The binder covers a small patch on a MarR family DNA-binding transcriptional regulator from Pseudonocardiaceae. The patch is built from β-strands, neighbouring loops and the end of a helix, and it presents proline, leucine and alanine side chains alongside a glutamate. The binder is a helical miniprotein of 86 residues. All structures and binding effects described here come from computational prediction, not from laboratory measurement.

The target sequence is: MTQTWAESDGADAALAALRAMVLIADSTVERNTEQLTLTQFRALRVVVDRTPVTMGRVARELAMNPSSVTRACDRLAALNLLEKAPNPLNRRETLLAPTGPGRQLVDRVDRDRRRVLAGVLRRLDPPARASAVAAFERFARAVETDESAPHSLLRRAN

The starting binder sequence is: SKEGRRELREKAEELLKGEVTYQEILQVKDMALALLDPGDAGKAFKLFKIRKAYVKKEIKDPKEQDRKVNQNYKNYLRKILRLLAQ

Modelled complex:
């Protein structure tokens, strides 16, 4: 029941930041597309980041069951946001790659998110802004550890 | 034209007999875009490029990669022949 008083303060601050980030993430997707759920957008983003990528890899990165990923990718293909191709190395698998419109949607959401986040950071004076940026970098690195193993939101070089 | 389509068919059939270079694939792609429905020809090449990129990404052994890339070239040529038959 009882958390330590000092640890509770750090966790409460982190939770407030998390709620703000979720609102930013949700609203930026919502205002840039009327046709996608957040899950569908997350699937499209994994495809953009990993292209070409198997449907199975997308499921693993999103930590979703395969049927849910299949439905999301079928919807995205129907909206002309991604292409499907047979996997030449395993004919029972489907490869995914984004279309031009699919890339443009992801790019538009990214631009909007950067704009919103930059605006929030500009409300901080320069020392506080620098401190916040450093904290974000350290937090993102901590999430990359095995204990915090993040899913599709972390970028990798291909 | 009937003559252009015959030339494309004959070129694809000849290329299937041996090793195929990427430049030969590009020549076939350009002919297909000019002679077949541009939507169909464009999609065929787009899907070919996706498959080629995946093969190069996933196969580490250079000899196996080259063999699979060439098989993908031949699969593309066979797709073009199927479109010509329609």
């Amino acid at each position: 029941m009882t958390q330590t008083w000092a640890e509770s303060d750090g966790a409460d601050a982190a939770l407030a930041a998390l709620r703000a980030m979720v609102l930013i993430a949700d609203s930026t997707v919502e205002r840039n597309t009327e046709q996608l759920t957040l899950t569908q957008f997350r699937a499209l983003r994994v495809v953009v980041d990993r292209t070409p990528v198997t449907m199975g890899r997308v499921a693993r990165e999103l930590a979703m069951n395969p049927s849910s990923v299949t439905r999301a990718c079928d919807r995205l293909a129907a909206l002309n946001l991604l292409e499907k191709a047979p996997n030449p190395l395993n004919r029972r698998e489907t490869l995914l790659a984004p279309t031009g419109p699919g890339r443009q949607l992801v790019d538009r959401v990214d631009r909007d998110r950067r704009r919103v986040l930059a605006g929030v950071l500009r409300r901080l004076d320069p020392p506080a802004r620098a401190s916040a940026v450093a904290a974000f970098e350290r937090f993102a690195r901590a999430v990359e550890t095995d204990e915090s193993a993040p899913h599709s939101l972390l970028r990798r070089a291909n | 034209s009937k003559e252009g389509r015959r030339e494309l068919r004959e070129k694809a059939e000849e290329l299937l007999k041996g090793e195929v270079t990427y430049q030969e694939i590009l020549q076939v792609k350009d002919m297909a875009l000019a002679l077949l429905d541009p939507g169909d020809a464009g999609k065929a090449f787009k899907l070919f490029k996706i498959r080629k990129a995946y093969v190069k990404k996933e196969i580490k052994d250079p000899k196996e990669q080259d063999r699979k890339v060439n098989q993908n070239y031949k699969n593309y040529l066979r797709k073009i022949l199927r479109l010509l038959a329609q």

The first variant carries K46R on the binder's third helix, where the lysine forms a salt bridge with target E83. With K46R in place, predicted binding is stronger than for the starting design. Arginine keeps the same salt bridge, and its broad guanidinium group may meet the carboxylate more favourably. This variant becomes the running best.

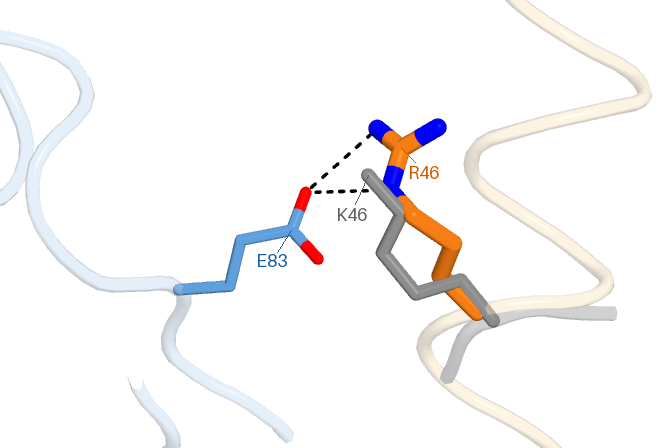
Binder change K46R beside target E83, with the old side chain in gray, the new one in orange and the target in blue. The close-ups each come from a single predicted structure, whose polar contacts are dashed; the text counts only contacts that most of the models share.

K68I replaces a lysine on the binder's fourth helix that rests against target L89. With K68I in place, the binder is predicted to roughly match the running best. Isoleucine also reaches L89, suggesting that either side chain supplies enough hydrocarbon for this contact. K68 is retained.

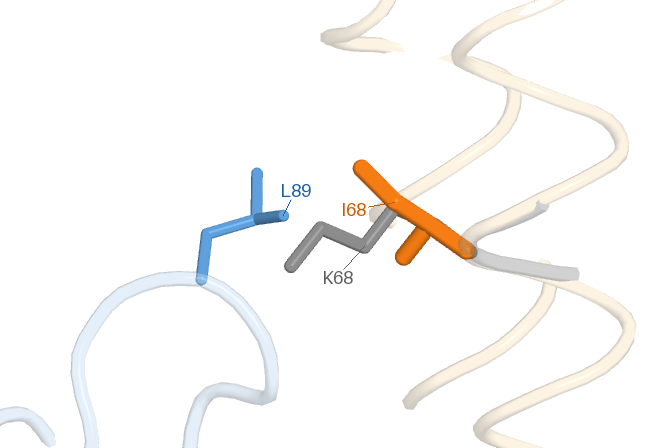
Binder change K68I beside target L89.

Y54K alters a third-helix tyrosine that lies across target P52, T54, N87, L89 and L95. Once Y54K is in the sequence, affinity is expected to be far lower. The binder can no longer be placed reliably on the target, probably because a narrow, charged chain cannot cover the surface that the aromatic ring does. Y54 stays.

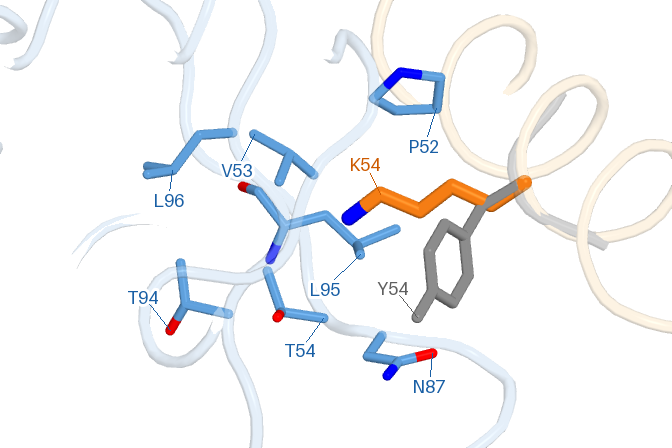
Binder change Y54K, overlaid on the earlier design's pose, with target residues including P52, T54, N87 and L95.

L47Y enlarges a binder leucine that touches target E83 and A85. With L47Y in place, modelled binding is much weaker than for the running best. The tyrosine hydrogen-bonds to the backbone of target K84 and lies along K84, A85 and P86. These contacts do not explain the loss, though the rigid ring may be too bulky for the helix to seat well. The change is dropped.

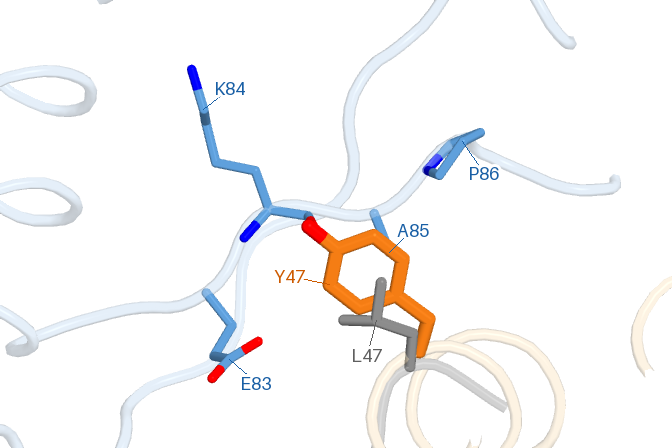
Binder change L47Y with target E83, K84, A85 and P86.

The next variant combines L35A and R51A. Binder L35, on the second helix, has no lasting contact with the target, while R51 leans on target P88. With both in place, the binder is predicted to outbind the running best. A51 still touches P88, binder I50 gains contact with target E83, and binder V55 reaches target L89. Removing the long arginine may let the helix settle better, but neither change is tested alone. Both join K46R in the running best.

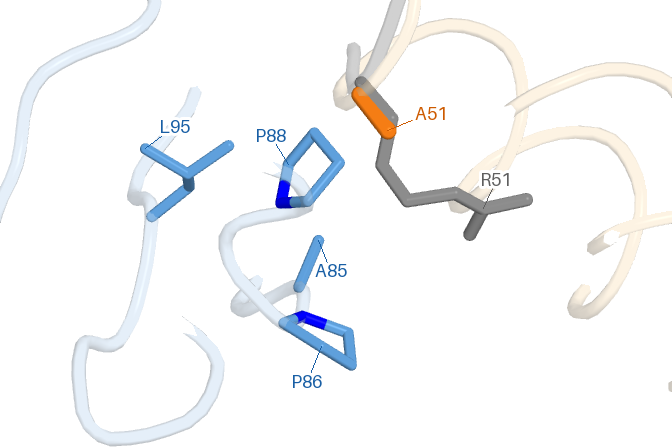
Binder change R51A with target A85, P86, P88 and L95.

I50W and Y54M are made together. Binder I50 sits among target E83, A85, L95 and A97, and Y54 spans the target loops bearing P52 and L89. Once both are in the sequence, predicted affinity is far lower. No dependable bound arrangement emerges. Tryptophan may crowd its site, methionine may cover the loops poorly, or both, and the pair is discarded.

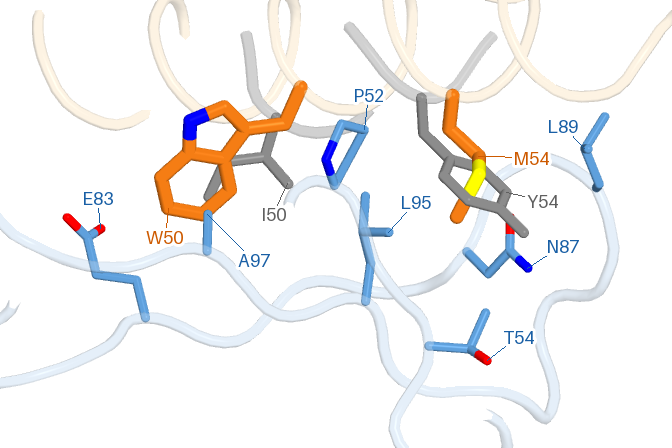
Binder changes I50W and Y54M with target P52, T54, E83, N87, L89, L95 and A97.

I50V shortens that same isoleucine, which meets target E83, A85, L95 and A97, by one carbon. With I50V in place, computed binding is far weaker than for the running best. Valine keeps L95 and A97 but loses E83 and A85, while binder E58 picks up target L89. The site seems to need a close fit across the strands, so I50 is kept.

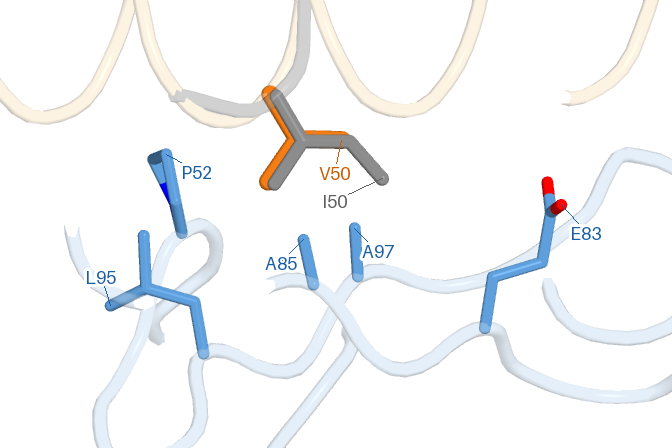
Binder change I50V with target P52, E83, A85, L95 and A97.

R46N and V55F replace the binder's salt-bridge partner for target E83 and a valine lying against target P88 and L89. With these in place, the binder is expected to underperform the running best. N46 hydrogen-bonds to E83, F55 adds target N87, and binder Q71 and N75 reach L89 and P88 respectively. Meanwhile binder L47 loses E83, and Y54 loses N87 and L89. The cost could lie in the missing charge pair or in phenylalanine displacing the tyrosine, and neither change is carried forward.

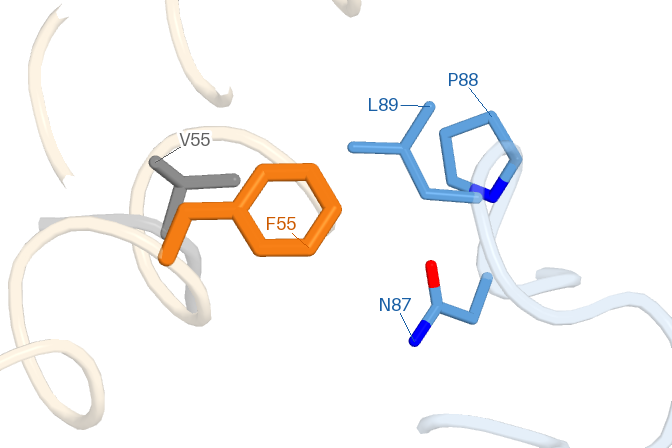
Binder change V55F with target N87, P88 and L89.

L47G and I50L alter binder residues that both touch target E83 and A85, with I50 also reaching L95 and A97. Once the pair is in the sequence, affinity is predicted to be much lower. Glycine only grazes A85, and leucine shifts to target P52, L95, L96 and A97. Binder K57 now rests against P52, which binder A53 no longer meets. Glycine may loosen the helix and leucine may fit poorly, but their effects cannot be separated. Both are set aside.

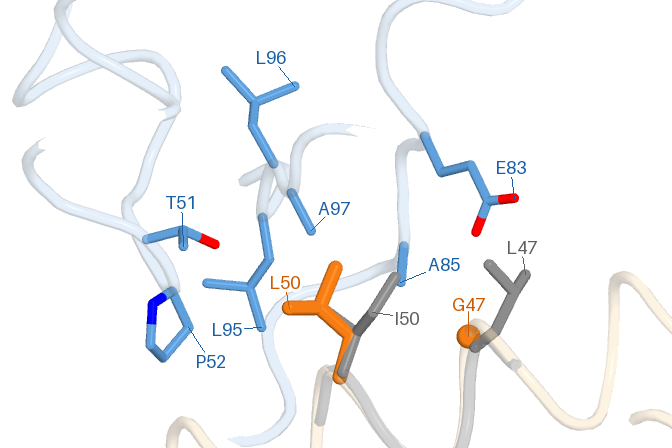
Binder changes I50L and L47G with target residues including P52, E83, A85, L95, L96 and A97.

Y54E puts an acidic residue where the binder's tyrosine covers target P52, T54, N87, L89 and L95. With Y54E in place, predicted binding is far weaker than for the running best, which stands. As with lysine, the binder's position becomes uncertain. That opposite charges fare alike suggests that this largely nonpolar surface needs the ring.

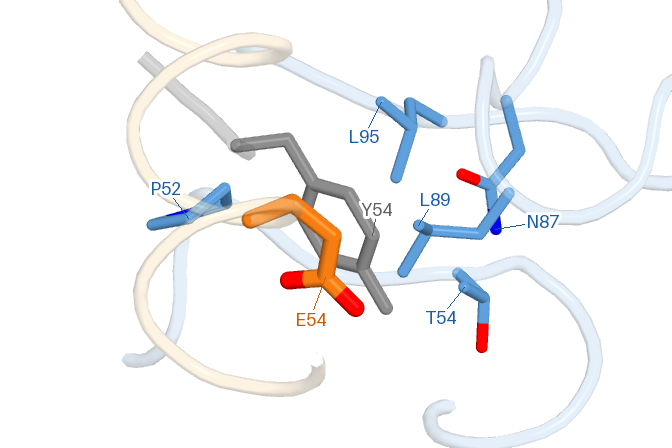
Binder change Y54E with target P52, T54, N87, L89 and L95.

I50M offers an unbranched side chain in place of the isoleucine touching target E83, A85, L95 and A97. With I50M in place, the modelled binder falls short of the running best. Methionine preserves all of these neighbours and adds target L96, so contacts alone do not account for the result. The stiffer, β-branched isoleucine may simply fit better, and it remains.

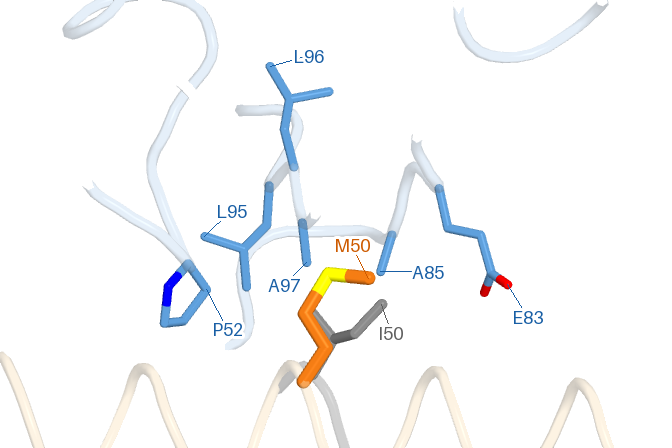
Binder change I50M with target P52, E83, A85, L95, L96 and A97.

A53V and E58P fall toward the end of the third helix, where A53 abuts target P52 and E58 just brushes target L89. Once both are in the sequence, expected affinity is far lower. The prediction yields no trustworthy complex. Valine could crowd P52, or proline, which lacks a backbone amide hydrogen, could distort the helix end. Neither is adopted.

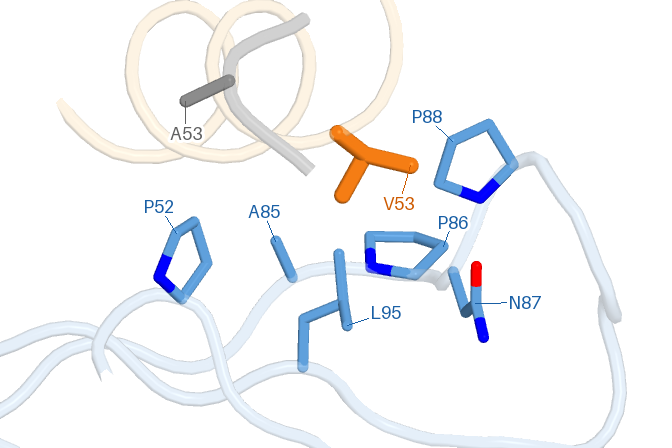
Binder change A53V, overlaid on the earlier design's pose, with target residues including P52, A85, P88 and L95.

V55N introduces an amide where the binder's valine meets target P88 and L89. With V55N in place, computed binding is weaker than for the running best. Asparagine keeps only L89, and binder I50 loses target E83. A polar group probably suits this proline and leucine surface less well, and V55 is retained.

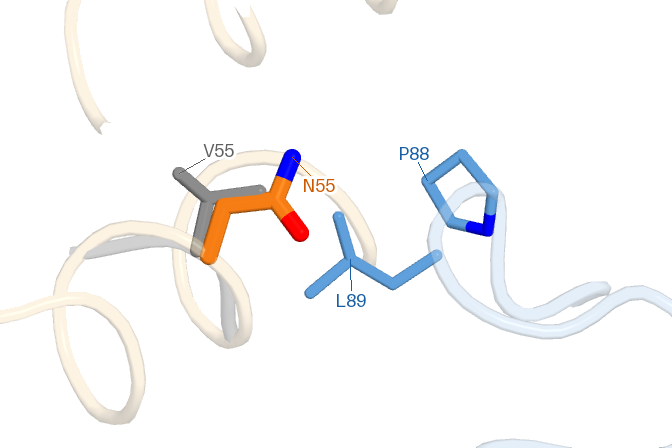
Binder change V55N with target P88 and L89.

R46V exchanges the arginine paired with target E83 for a short hydrophobic residue. With R46V in place, the binder is predicted to underperform the running best by a wide margin. It has no well-defined position on the target, consistent with the salt bridge helping to anchor the helix. R46 stays.

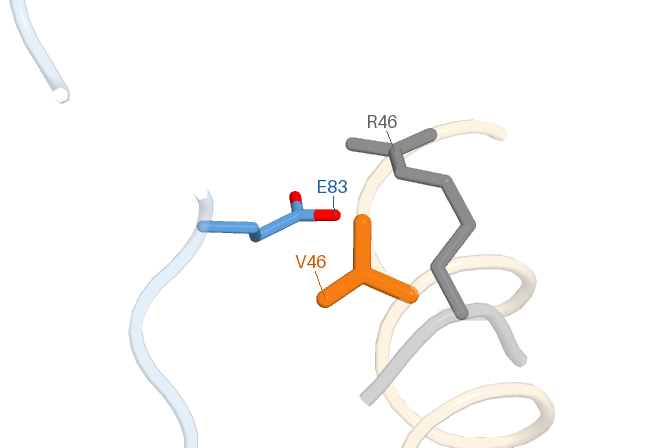
Binder change R46V, overlaid on the earlier design's pose, beside target E83.

L47Q places a polar side chain where the binder's leucine touches target E83 and A85. Once L47Q is in the sequence, predicted affinity is higher. Glutamine gives up E83, keeps A85 and hydrogen-bonds to the backbone of target K84. Tyrosine also bonds to that backbone, so the benefit probably depends on doing so with a slimmer, more flexible side chain. The change is kept.

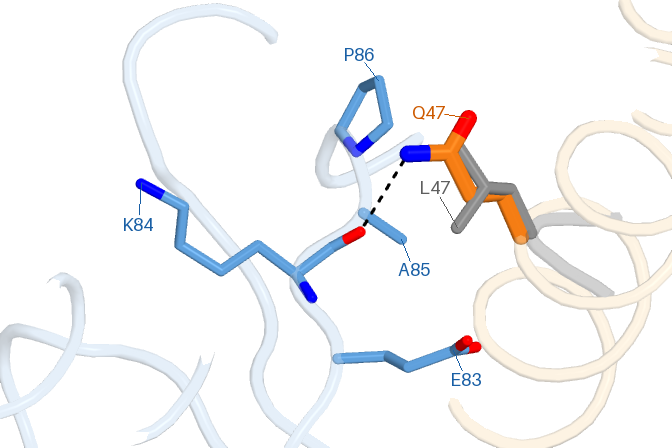
Binder change L47Q with target E83, K84, A85 and P86.

The best design overall therefore carries L35A, K46R, L47Q and R51A. It is predicted to bind far better than the starting design, and its interface is modelled with confidence.

Its sequence is: SKEGRRELREKAEELLKGEVTYQEILQVKDMALAALDPGDAGKAFRQFKIAKAYVKKEIKDPKEQDRKVNQNYKNYLRKILRLLAQ

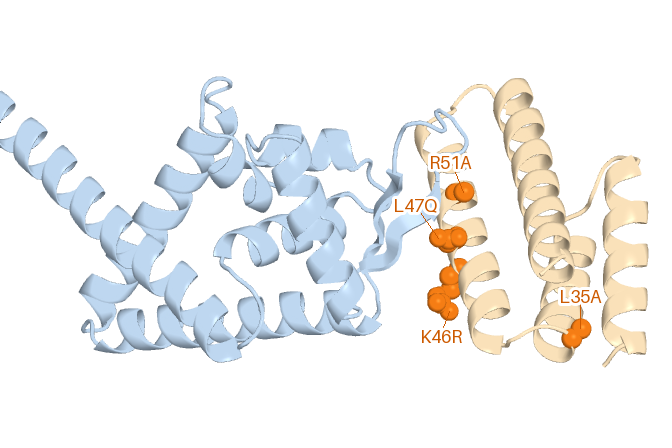
The final complex, with the target in pale blue, the binder in pale orange and the side chains that differ from the start as orange spheres.

Against this target, the predictions favour a binder whose third helix carries the interface, chiefly through positions 46, 50 and 54. Position 46 calls for a positive charge facing target E83, preferably arginine. Position 50 suits isoleucine, fitted among target E83, A85, L95 and A97, and position 54 suits a tyrosine spanning target P52, T54, N87, L89 and L95. Around these, the predictions prefer glutamine at 47 to reach the target K84 backbone and valine at 55 against target P88 and L89. Alanines at 51 and 53 sit against target P88 and P52, although the evidence for them comes only from paired changes. Binder K57 hydrogen-bonds to the backbone of target R50 and P52, and binder I59 touches target L89, but neither is varied. Position 68 accepts lysine or isoleucine.

The predictions argue against losing the charge at binder position 46, placing a bulky ring at 47, substituting even similar hydrophobic residues at 50, introducing a charge at 54 or making 55 polar. Added contacts do not by themselves improve predicted binding, which appears to depend more on how well each side chain matches its site in shape and chemistry.